# Nanobody design against a HicB family antitoxin

This site on a bacterial HicB family antitoxin asks a binder to handle several kinds of chemistry at once. Strands offer backbone hydrogen bonds, a neighbouring helix presents hydrophobic side chains, and acidic groups lie scattered across both. The problem is to cover the nonpolar surface without leaving polar groups buried and unpaired.

Target sequence: MNTLTYKGYQGRFDYDSEADIFHGEILHLNDVVTFQGRSIDELKQALADSVEDYLELCAEVGKEPEKPFSGRFNLRISPALHQQIAKKAADAGVSINYWISDTLAHAIQ

Starting nanobody: QVQLQESGGGLVQAGGSLRLSCAASGRTLSIKTMGWFRQAPGKEREFVATVLLSYPRTVYADFVKGRFTLSRDNAKNMVYLQMNSLKPEDTAVYYCGAIRGLILSRDEIFYGYWGQGTQVTVSS

This is the structural model for those sequences.
């Protein structure tokens, strides 16, 4: 997957044969923030410029910049797994959310 | 500064078509995105469509559903909103707006420049 990252914003880019350029967009935002270039070095600079411009514009208009990952997402699991997690969290004296978050943090290490 | 001027509004029967134009003048190199919003009587201004000037990337409101097409003529600093299959609920004042950044947004807060608006009336 053709991706670049700047200040936690992940951009995906692809070659556009009609425009003869690589065109990129930042992932996981409601607003569409774009960058483009003809080389990887140009794309890295364009991504950085577009992110900085987005942050500056948000500050000018008083809007909190969207973050690419909020830390919130929807999860669907089997009823049996849900019951097992609820029991483990209760036995540990923590919320289900805390138990899952802690478990996932350990799994990523 | 940037000035935006809409034209092409008017009265049309349901099912008809209109083409709105927005001309940008002044320091036009400072804008990167242009779009259209509309406001019906007693309603909030709502997003219609927006396009990036440097690349043919567009975003449309869900209610458009292929009935409207946003296009641009960068040599003339113009954008056009072709409106087909018009309905009475499309009756509104249509406003052209512009953003100085490479951002296509449904949120009017990002649009720093606005035209005066053009009335579109669709009769049943």
């Amino acid at each position: 997957m053709n991706t670049l990252t700047y200040k936690g914003y992940q951009g995906r880019f692809d070659y556009d044969s009609e425009a003869d350029i690589f065109h990129g967009e930042i992932l996981h935002l409601n607003d569409v923030v774009t960058f483009q270039g003809r080389s990887i070095d140009e794309l890295k600079q364009a991504l950085a410029d577009s992110v900085e411009d987005y942050l500056e514009l948000c500050a000018e208009v008083g809007k909190e910049p969207e973050k690419p990952f909020s830390g919130r997402f929807n999860l669907r699991i089997s009823p049996a797994l849900h019951q097992q997690i609820a029991k483990k969290a209760a036995d540990a004296g923590v919320s289900i959310n805390y138990w899952i978050s802690d478990t996932l943090a350990h799994a990523i290490q | 500064q940037v000035q935006l001027q809409e034209s092409g509004g008017g009265l049309v029967q349901a099912g008809g078509s209109l083409r709105l134009s927005c001309a940008a003048s002044g320091r036009t190199l400072s804008i990167k995105t242009m779009g259209w919003f509309r406001q019906a009587p007693g309603k909030e201004r709502e997003f219609v469509a927006t396009v990036l000037l440097s690349y043919p990337r567009t975003v449309y409101a869900d209610f458009v559903k292929g009935r409207f097409t946003l296009s641009r003529d960068n040599a003339k600093n113009m954008v056009y909103l072709q409106m087909n299959s018009l309905k009475p609920e499309d009756t509104a004042v249509y406003y052209c707006g512009a953003i100085r950044g490479l951002i296509l947004s449904r949120d009017e807060i990002f649009y720093g420049y606005w035209g005066q608006g053009t009335q579109v009336t669709v009769s049943s």

All structures and binding effects here are computed estimates that only experiments could confirm. Numbering runs sequentially along each chain rather than by an antibody scheme. The nanobody meets the target through CDR2 and CDR3, and each candidate adds one mutation to the template, the best design so far.

## 1. Position 102, CDR3

With tryptophan in place of Leu102, the predicted affinity improves. Leucine's only contact is a backbone hydrogen bond to target Thr34. Tryptophan keeps it and reaches Ser50 and Asp53 on the target helix, so the gain plausibly comes from covering more surface. Elsewhere, binder Ser54 gains a backbone hydrogen bond to target Gln36 and binder Tyr55 meets target Ile21, while binder Phe110 leaves target Val61. This candidate becomes the template.

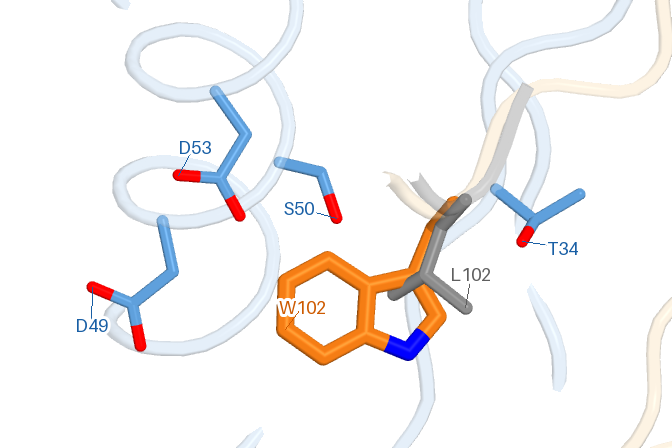
Tryptophan (orange) in place of Leu102 (gray), with target Thr34, Asp49, Ser50 and Asp53 in blue. Only one of the repeated predictions is pictured each time, with dashes for its possible hydrogen bonds; the text follows the consensus of the predictions, so the two can differ.

## 2. Position 109, CDR3

Our model estimates that valine in place of Ile109 does not change binding. Both rest against target Val61, so the shorter hydrophobic side chain seems sufficient, although binder Trp102 loses contact with target Ser50. The template keeps isoleucine.

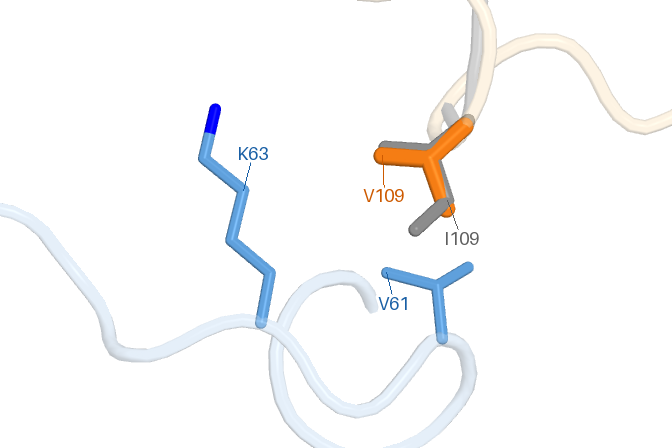
Valine in place of Ile109, near target Val61 and Lys63.

## 3. Position 105, CDR3

The candidate with glycine in place of Ser105 is likely to bind far less tightly than the template. Serine hydrogen-bonds to target Asp31, which glycine only grazes. Binder Val59 gains contact with target Val32, but binder Ser54, Arg100 and Trp102 lose their holds on target Gln36, Leu57 and Ser50, respectively. Removing the hydroxyl and adding flexibility may unsettle the whole loop. Serine stays.

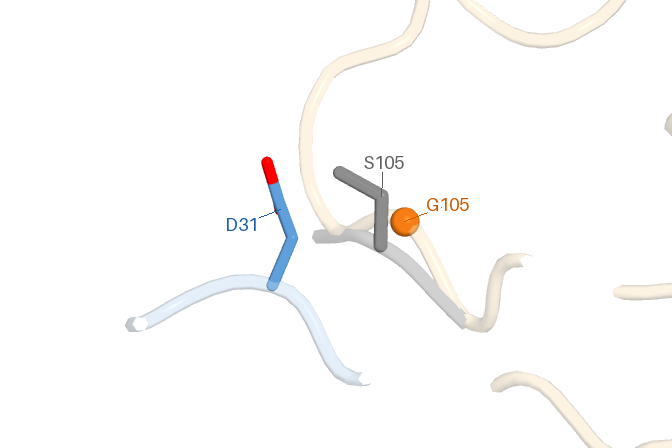
Glycine in place of Ser105, beside target Asp31.

## 4. Position 59, CDR2

Carrying isoleucine in place of Val59, the binder is unchanged in predicted binding. The longer side chain settles against target Val32, which valine hardly reaches, and binder Ile103 gains contact with target Leu57. These additions bring no evident benefit, so valine remains.

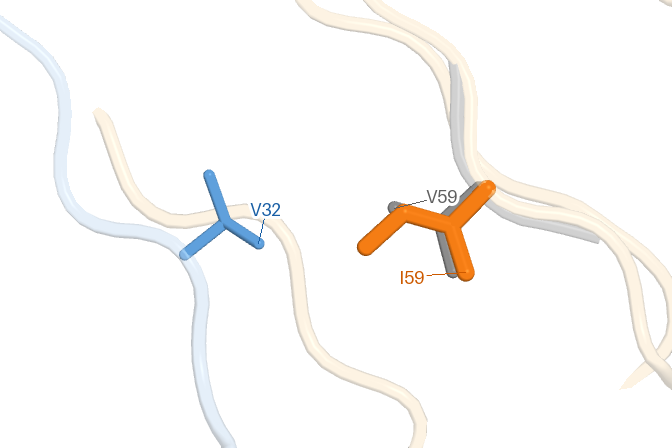
Isoleucine in place of Val59, beside target Val32.

## 5. Position 54, CDR2

Relative to the template, arginine in place of Ser54 is predicted to bind worse. Serine's backbone hydrogen-bonds to target Gln36, whereas arginine finds no lasting partner. The long side chain may shift the loop out of position, and renewed contact between binder Phe110 and target Val61 does not compensate. The mutation is dropped.

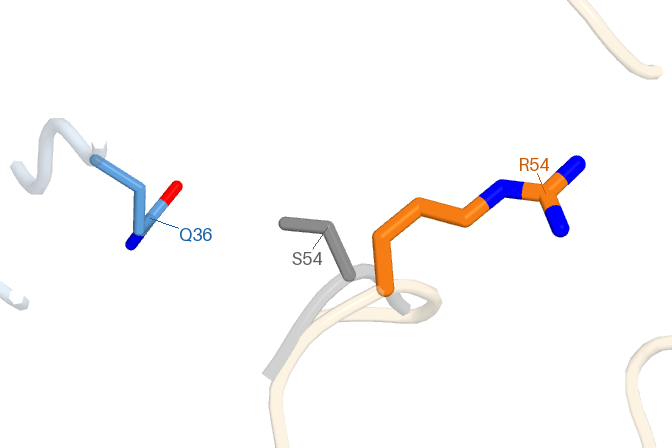
Arginine in place of Ser54, near target Gln36.

## 6. Position 55, CDR2

For phenylalanine in place of Tyr55, the computed binding stays level. The hydrogen bond to target Asp16 disappears with the hydroxyl, but the ring still lies against target Asp16, Ile21 and His23 and now also meets Ala19. Ring packing seems to matter more than that bond. Tyrosine is retained.

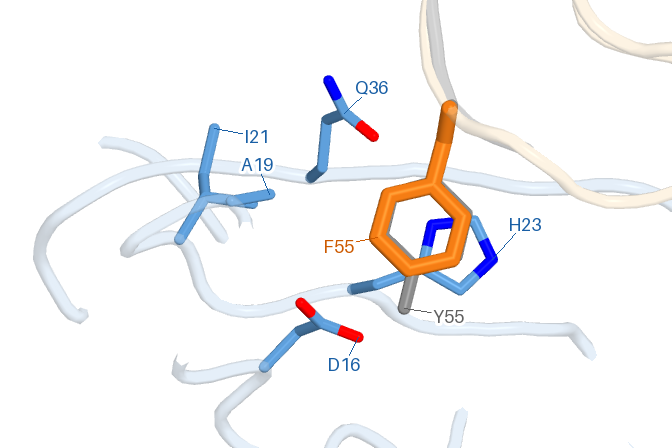
Phenylalanine in place of Tyr55, with target Asp16, Ala19, Ile21, His23 and Gln36.

## 7. Position 109, CDR3

With threonine in place of Ile109, the predicted affinity holds steady. The smaller, more polar residue only brushes target Val61, where isoleucine makes firm contact. Together with the valine result, this suggests that the position contributes little. The template is unchanged.

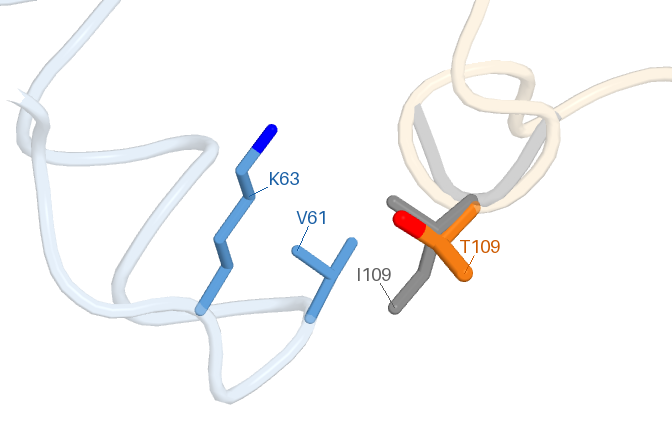
Threonine in place of Ile109, near target Val61 and Lys63.

## 8. Position 107, CDR3

Our model estimates that serine in place of Asp107 leaves binding about the same. The salt bridge to target Lys63 is lost and serine makes no stable contact, though binder Ile109 now leans on that lysine. Ion pairs often give little net benefit when water competes for them, which may apply here. Aspartate stays.

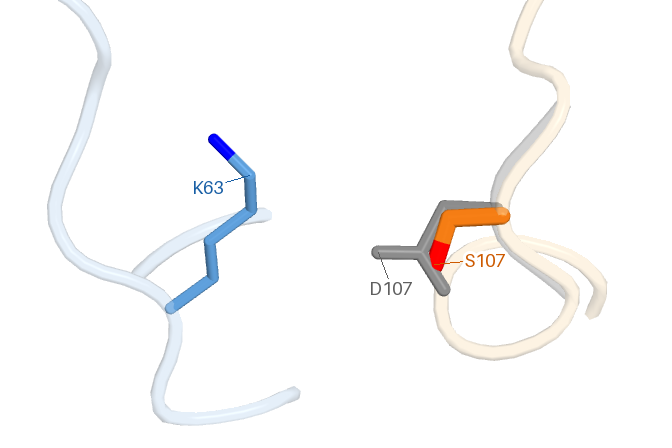
Serine in place of Asp107, near target Lys63.

## 9. Position 52, CDR2

The candidate with isoleucine in place of Leu52 is expected to bind less tightly than the template. Leucine sits against target Thr34, but isoleucine scarcely touches it, and binder Ser54 loses its backbone hydrogen bond to target Gln36. As the two side chains are isomers, shape is the likely cause: branching next to the backbone may fit poorly. Leucine is kept.

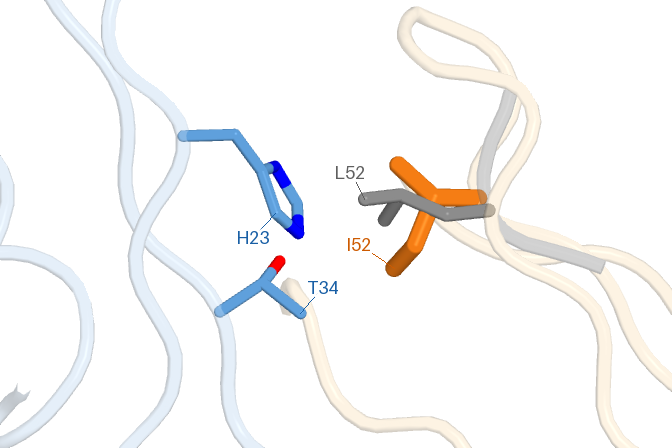
Isoleucine in place of Leu52, near target His23 and Thr34.

## 10. Position 107, CDR3

Carrying glutamine in place of Asp107, the binder matches the template in modelled binding. The salt bridge to target Lys63 gives way to packing against that lysine and a hydrogen bond to target Asp31. The charge again appears dispensable, but the mutation is not adopted.

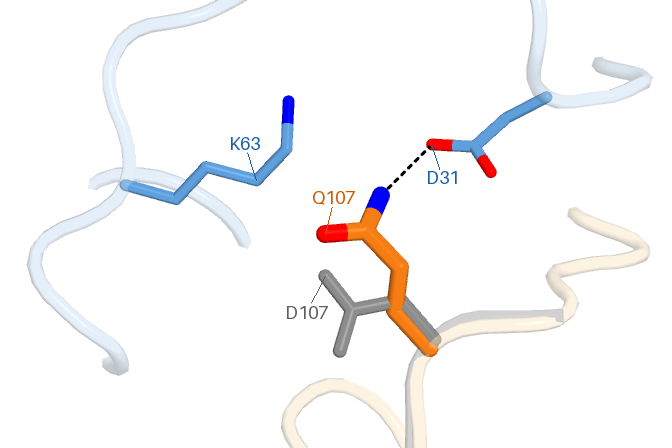
Glutamine in place of Asp107, with target Asp31 and Lys63.

## 11. Position 103, CDR3

Relative to the template, leucine in place of Ile103 is predicted to bind better. Isoleucine touches target Val33 and Tyr54, while leucine keeps Tyr54 and trades Val33 for Asp31. Binder Phe110 also regains target Val61. Leucine's shape may seat the loop more comfortably, though the contacts alone do not explain the gain. This candidate is the new template.

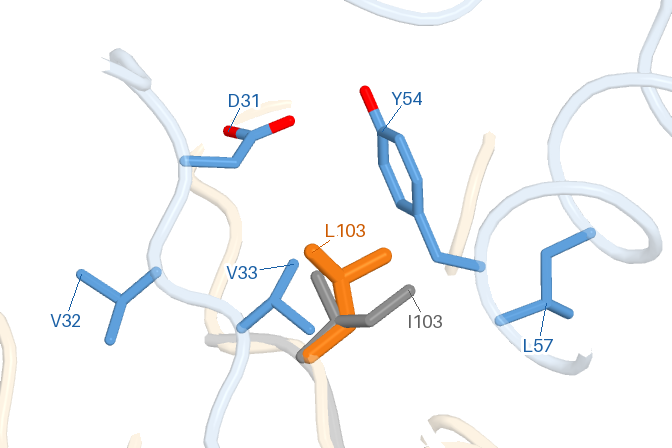
Leucine in place of Ile103, among target Asp31, Val32, Val33, Tyr54 and Leu57.

## 12. Position 105, CDR3

For arginine in place of Ser105, the computed change is a large decrease in binding. Serine nestles against target Asp31 and hydrogen-bonds to it. Arginine could in principle pair with that carboxylate, but this candidate yields no reliable bound structure, so its contacts cannot be interpreted. Lack of room is one possible cause. Serine remains.

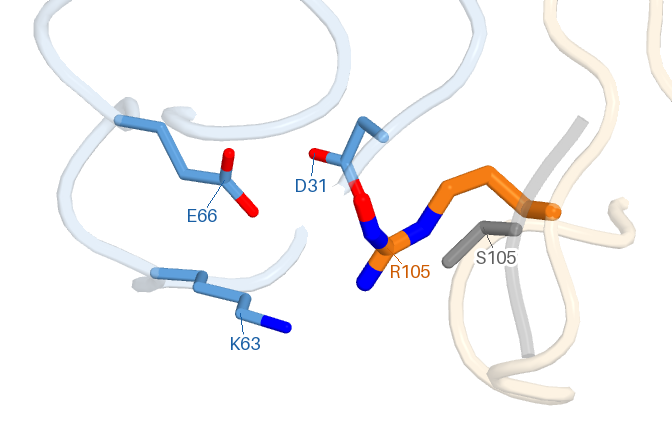
Arginine in place of Ser105, with target Asp31, Lys63 and Glu66.

## 13. Position 101, CDR3

With isoleucine in place of Gly101, the predicted affinity rises. Glycine only skims target Leu57, whereas isoleucine lies against Asp53, Tyr54 and Leu57, apparently filling vacant space along the helix with nonpolar bulk. Next door, binder Trp102 leaves target Ser50 and Asp53 for Gln36. The mutation joins the template.

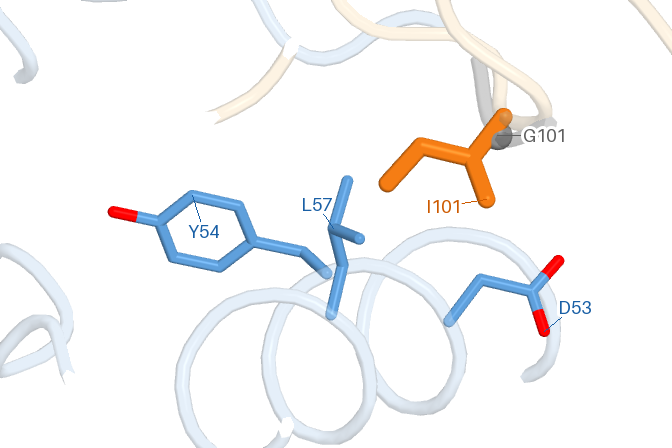
Isoleucine in place of Gly101, against target Asp53, Tyr54 and Leu57.

## 14. Position 105, CDR3

Our model estimates that threonine in place of Ser105 makes no appreciable difference to binding. It preserves the hydrogen bond to target Asp31 and packs against that residue, while binder Trp102 loses target Gln36. Set beside glycine and arginine, this points to a need for a small hydroxyl-bearing side chain. The template keeps serine.

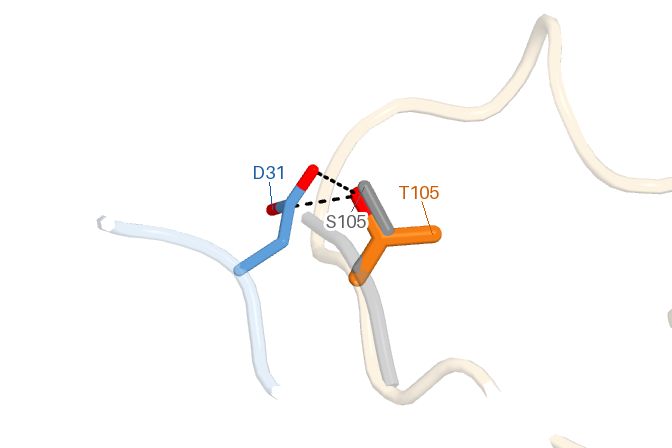
Threonine in place of Ser105, beside target Asp31.

## 15. Position 107, CDR3

The candidate with glutamine in place of Asp107, now on the updated template, is predicted to bind about as well as that template. As before, glutamine gives up the salt bridge, rests against target Lys63 and hydrogen-bonds to target Asp31. Aspartate is retained.

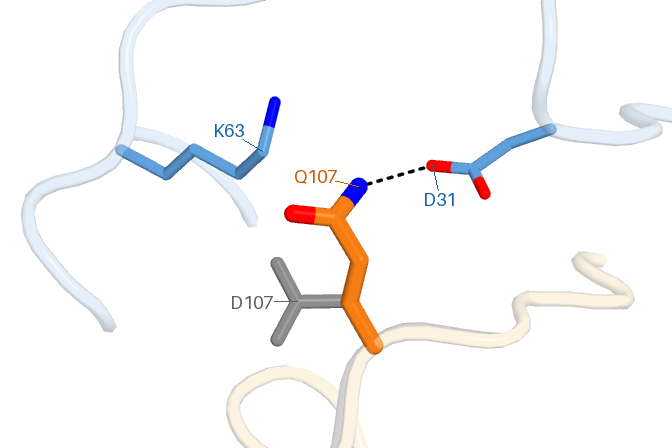
Glutamine in place of Asp107, near target Asp31 and Lys63.

## 16. Position 101, CDR3

Carrying asparagine in place of Ile101, the binder is impaired in predicted binding. Asparagine keeps target Leu57 and hydrogen-bonds to the backbone of target Asp53, but loses isoleucine's packing against Asp53 and Tyr54. Binder Tyr55 picks up target Ala19 and Ile21 without making up the loss. A polar bond seems a poor substitute for hydrophobic cover here, and isoleucine stays.

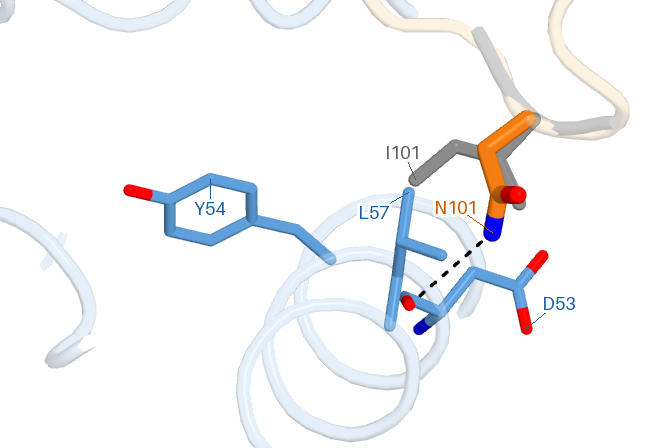
Asparagine in place of Ile101, with target Asp53, Tyr54 and Leu57.

## 17. Position 52, CDR2

Relative to the template, glutamate in place of Leu52 is expected to bind about the same. Leucine only packs against target Thr34, while glutamate both touches and hydrogen-bonds to target His23 and Thr34. Binder Trp102 loses target Gln36. The new bonds may just repay the cost of stripping water from a charged group. Leucine remains.

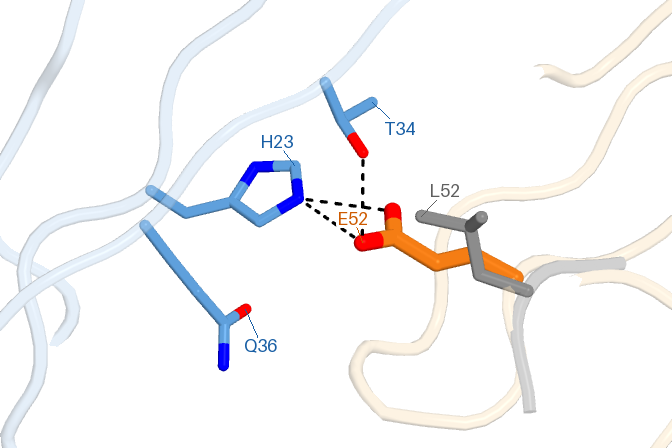
Glutamate in place of Leu52, with target His23, Thr34 and Gln36.

## The best design

The best design carries isoleucine in place of Gly101, tryptophan in place of Leu102 and leucine in place of Ile103. It is predicted to bind far better than the starting nanobody, with a confidently modelled interface.

Final sequence: QVQLQESGGGLVQAGGSLRLSCAASGRTLSIKTMGWFRQAPGKEREFVATVLLSYPRTVYADFVKGRFTLSRDNAKNMVYLQMNSLKPEDTAVYYCGAIRIWLLSRDEIFYGYWGQGTQVTVSS

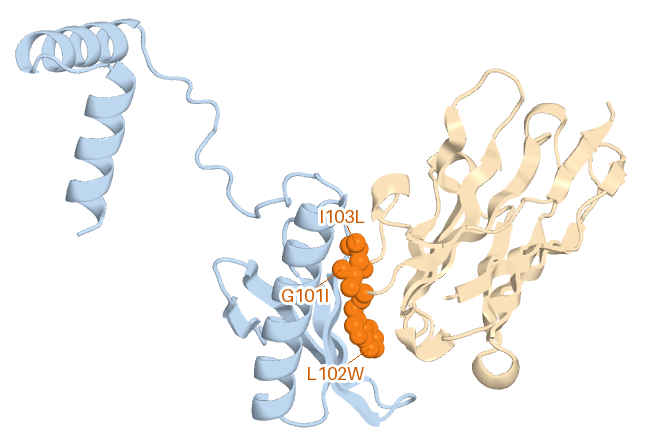
The final complex, with the target pale blue, the binder pale orange and the mutated side chains as orange spheres.

## What this target wants from a binder

The predictions favor a hydrophobic CDR3 stretch between the target's strand and helix. Binder positions 102 and 104 pair their backbones with target Thr34 and Val32. Around them, isoleucine suits 101, covering target Asp53, Tyr54 and Leu57, tryptophan suits 102, and leucine suits 103, beside target Tyr54. Binder position 105 needs serine or threonine to hydrogen-bond to target Asp31.

In CDR2, the predictions favor an aromatic ring at 55, serine over arginine at 54, and leucine or glutamate at 52. Binder Arg57 and Arg100 form salt bridges with target Glu25 and Glu60, and binder Phe110 covers the end of the helix, though none of these is varied here. Binder positions 59, 107 and 109 tolerate the substitutions tried.

The mutations to avoid, on these predictions, are glycine or arginine at 105 above all, then asparagine or a return to glycine at 101, arginine at 54 and isoleucine at 52.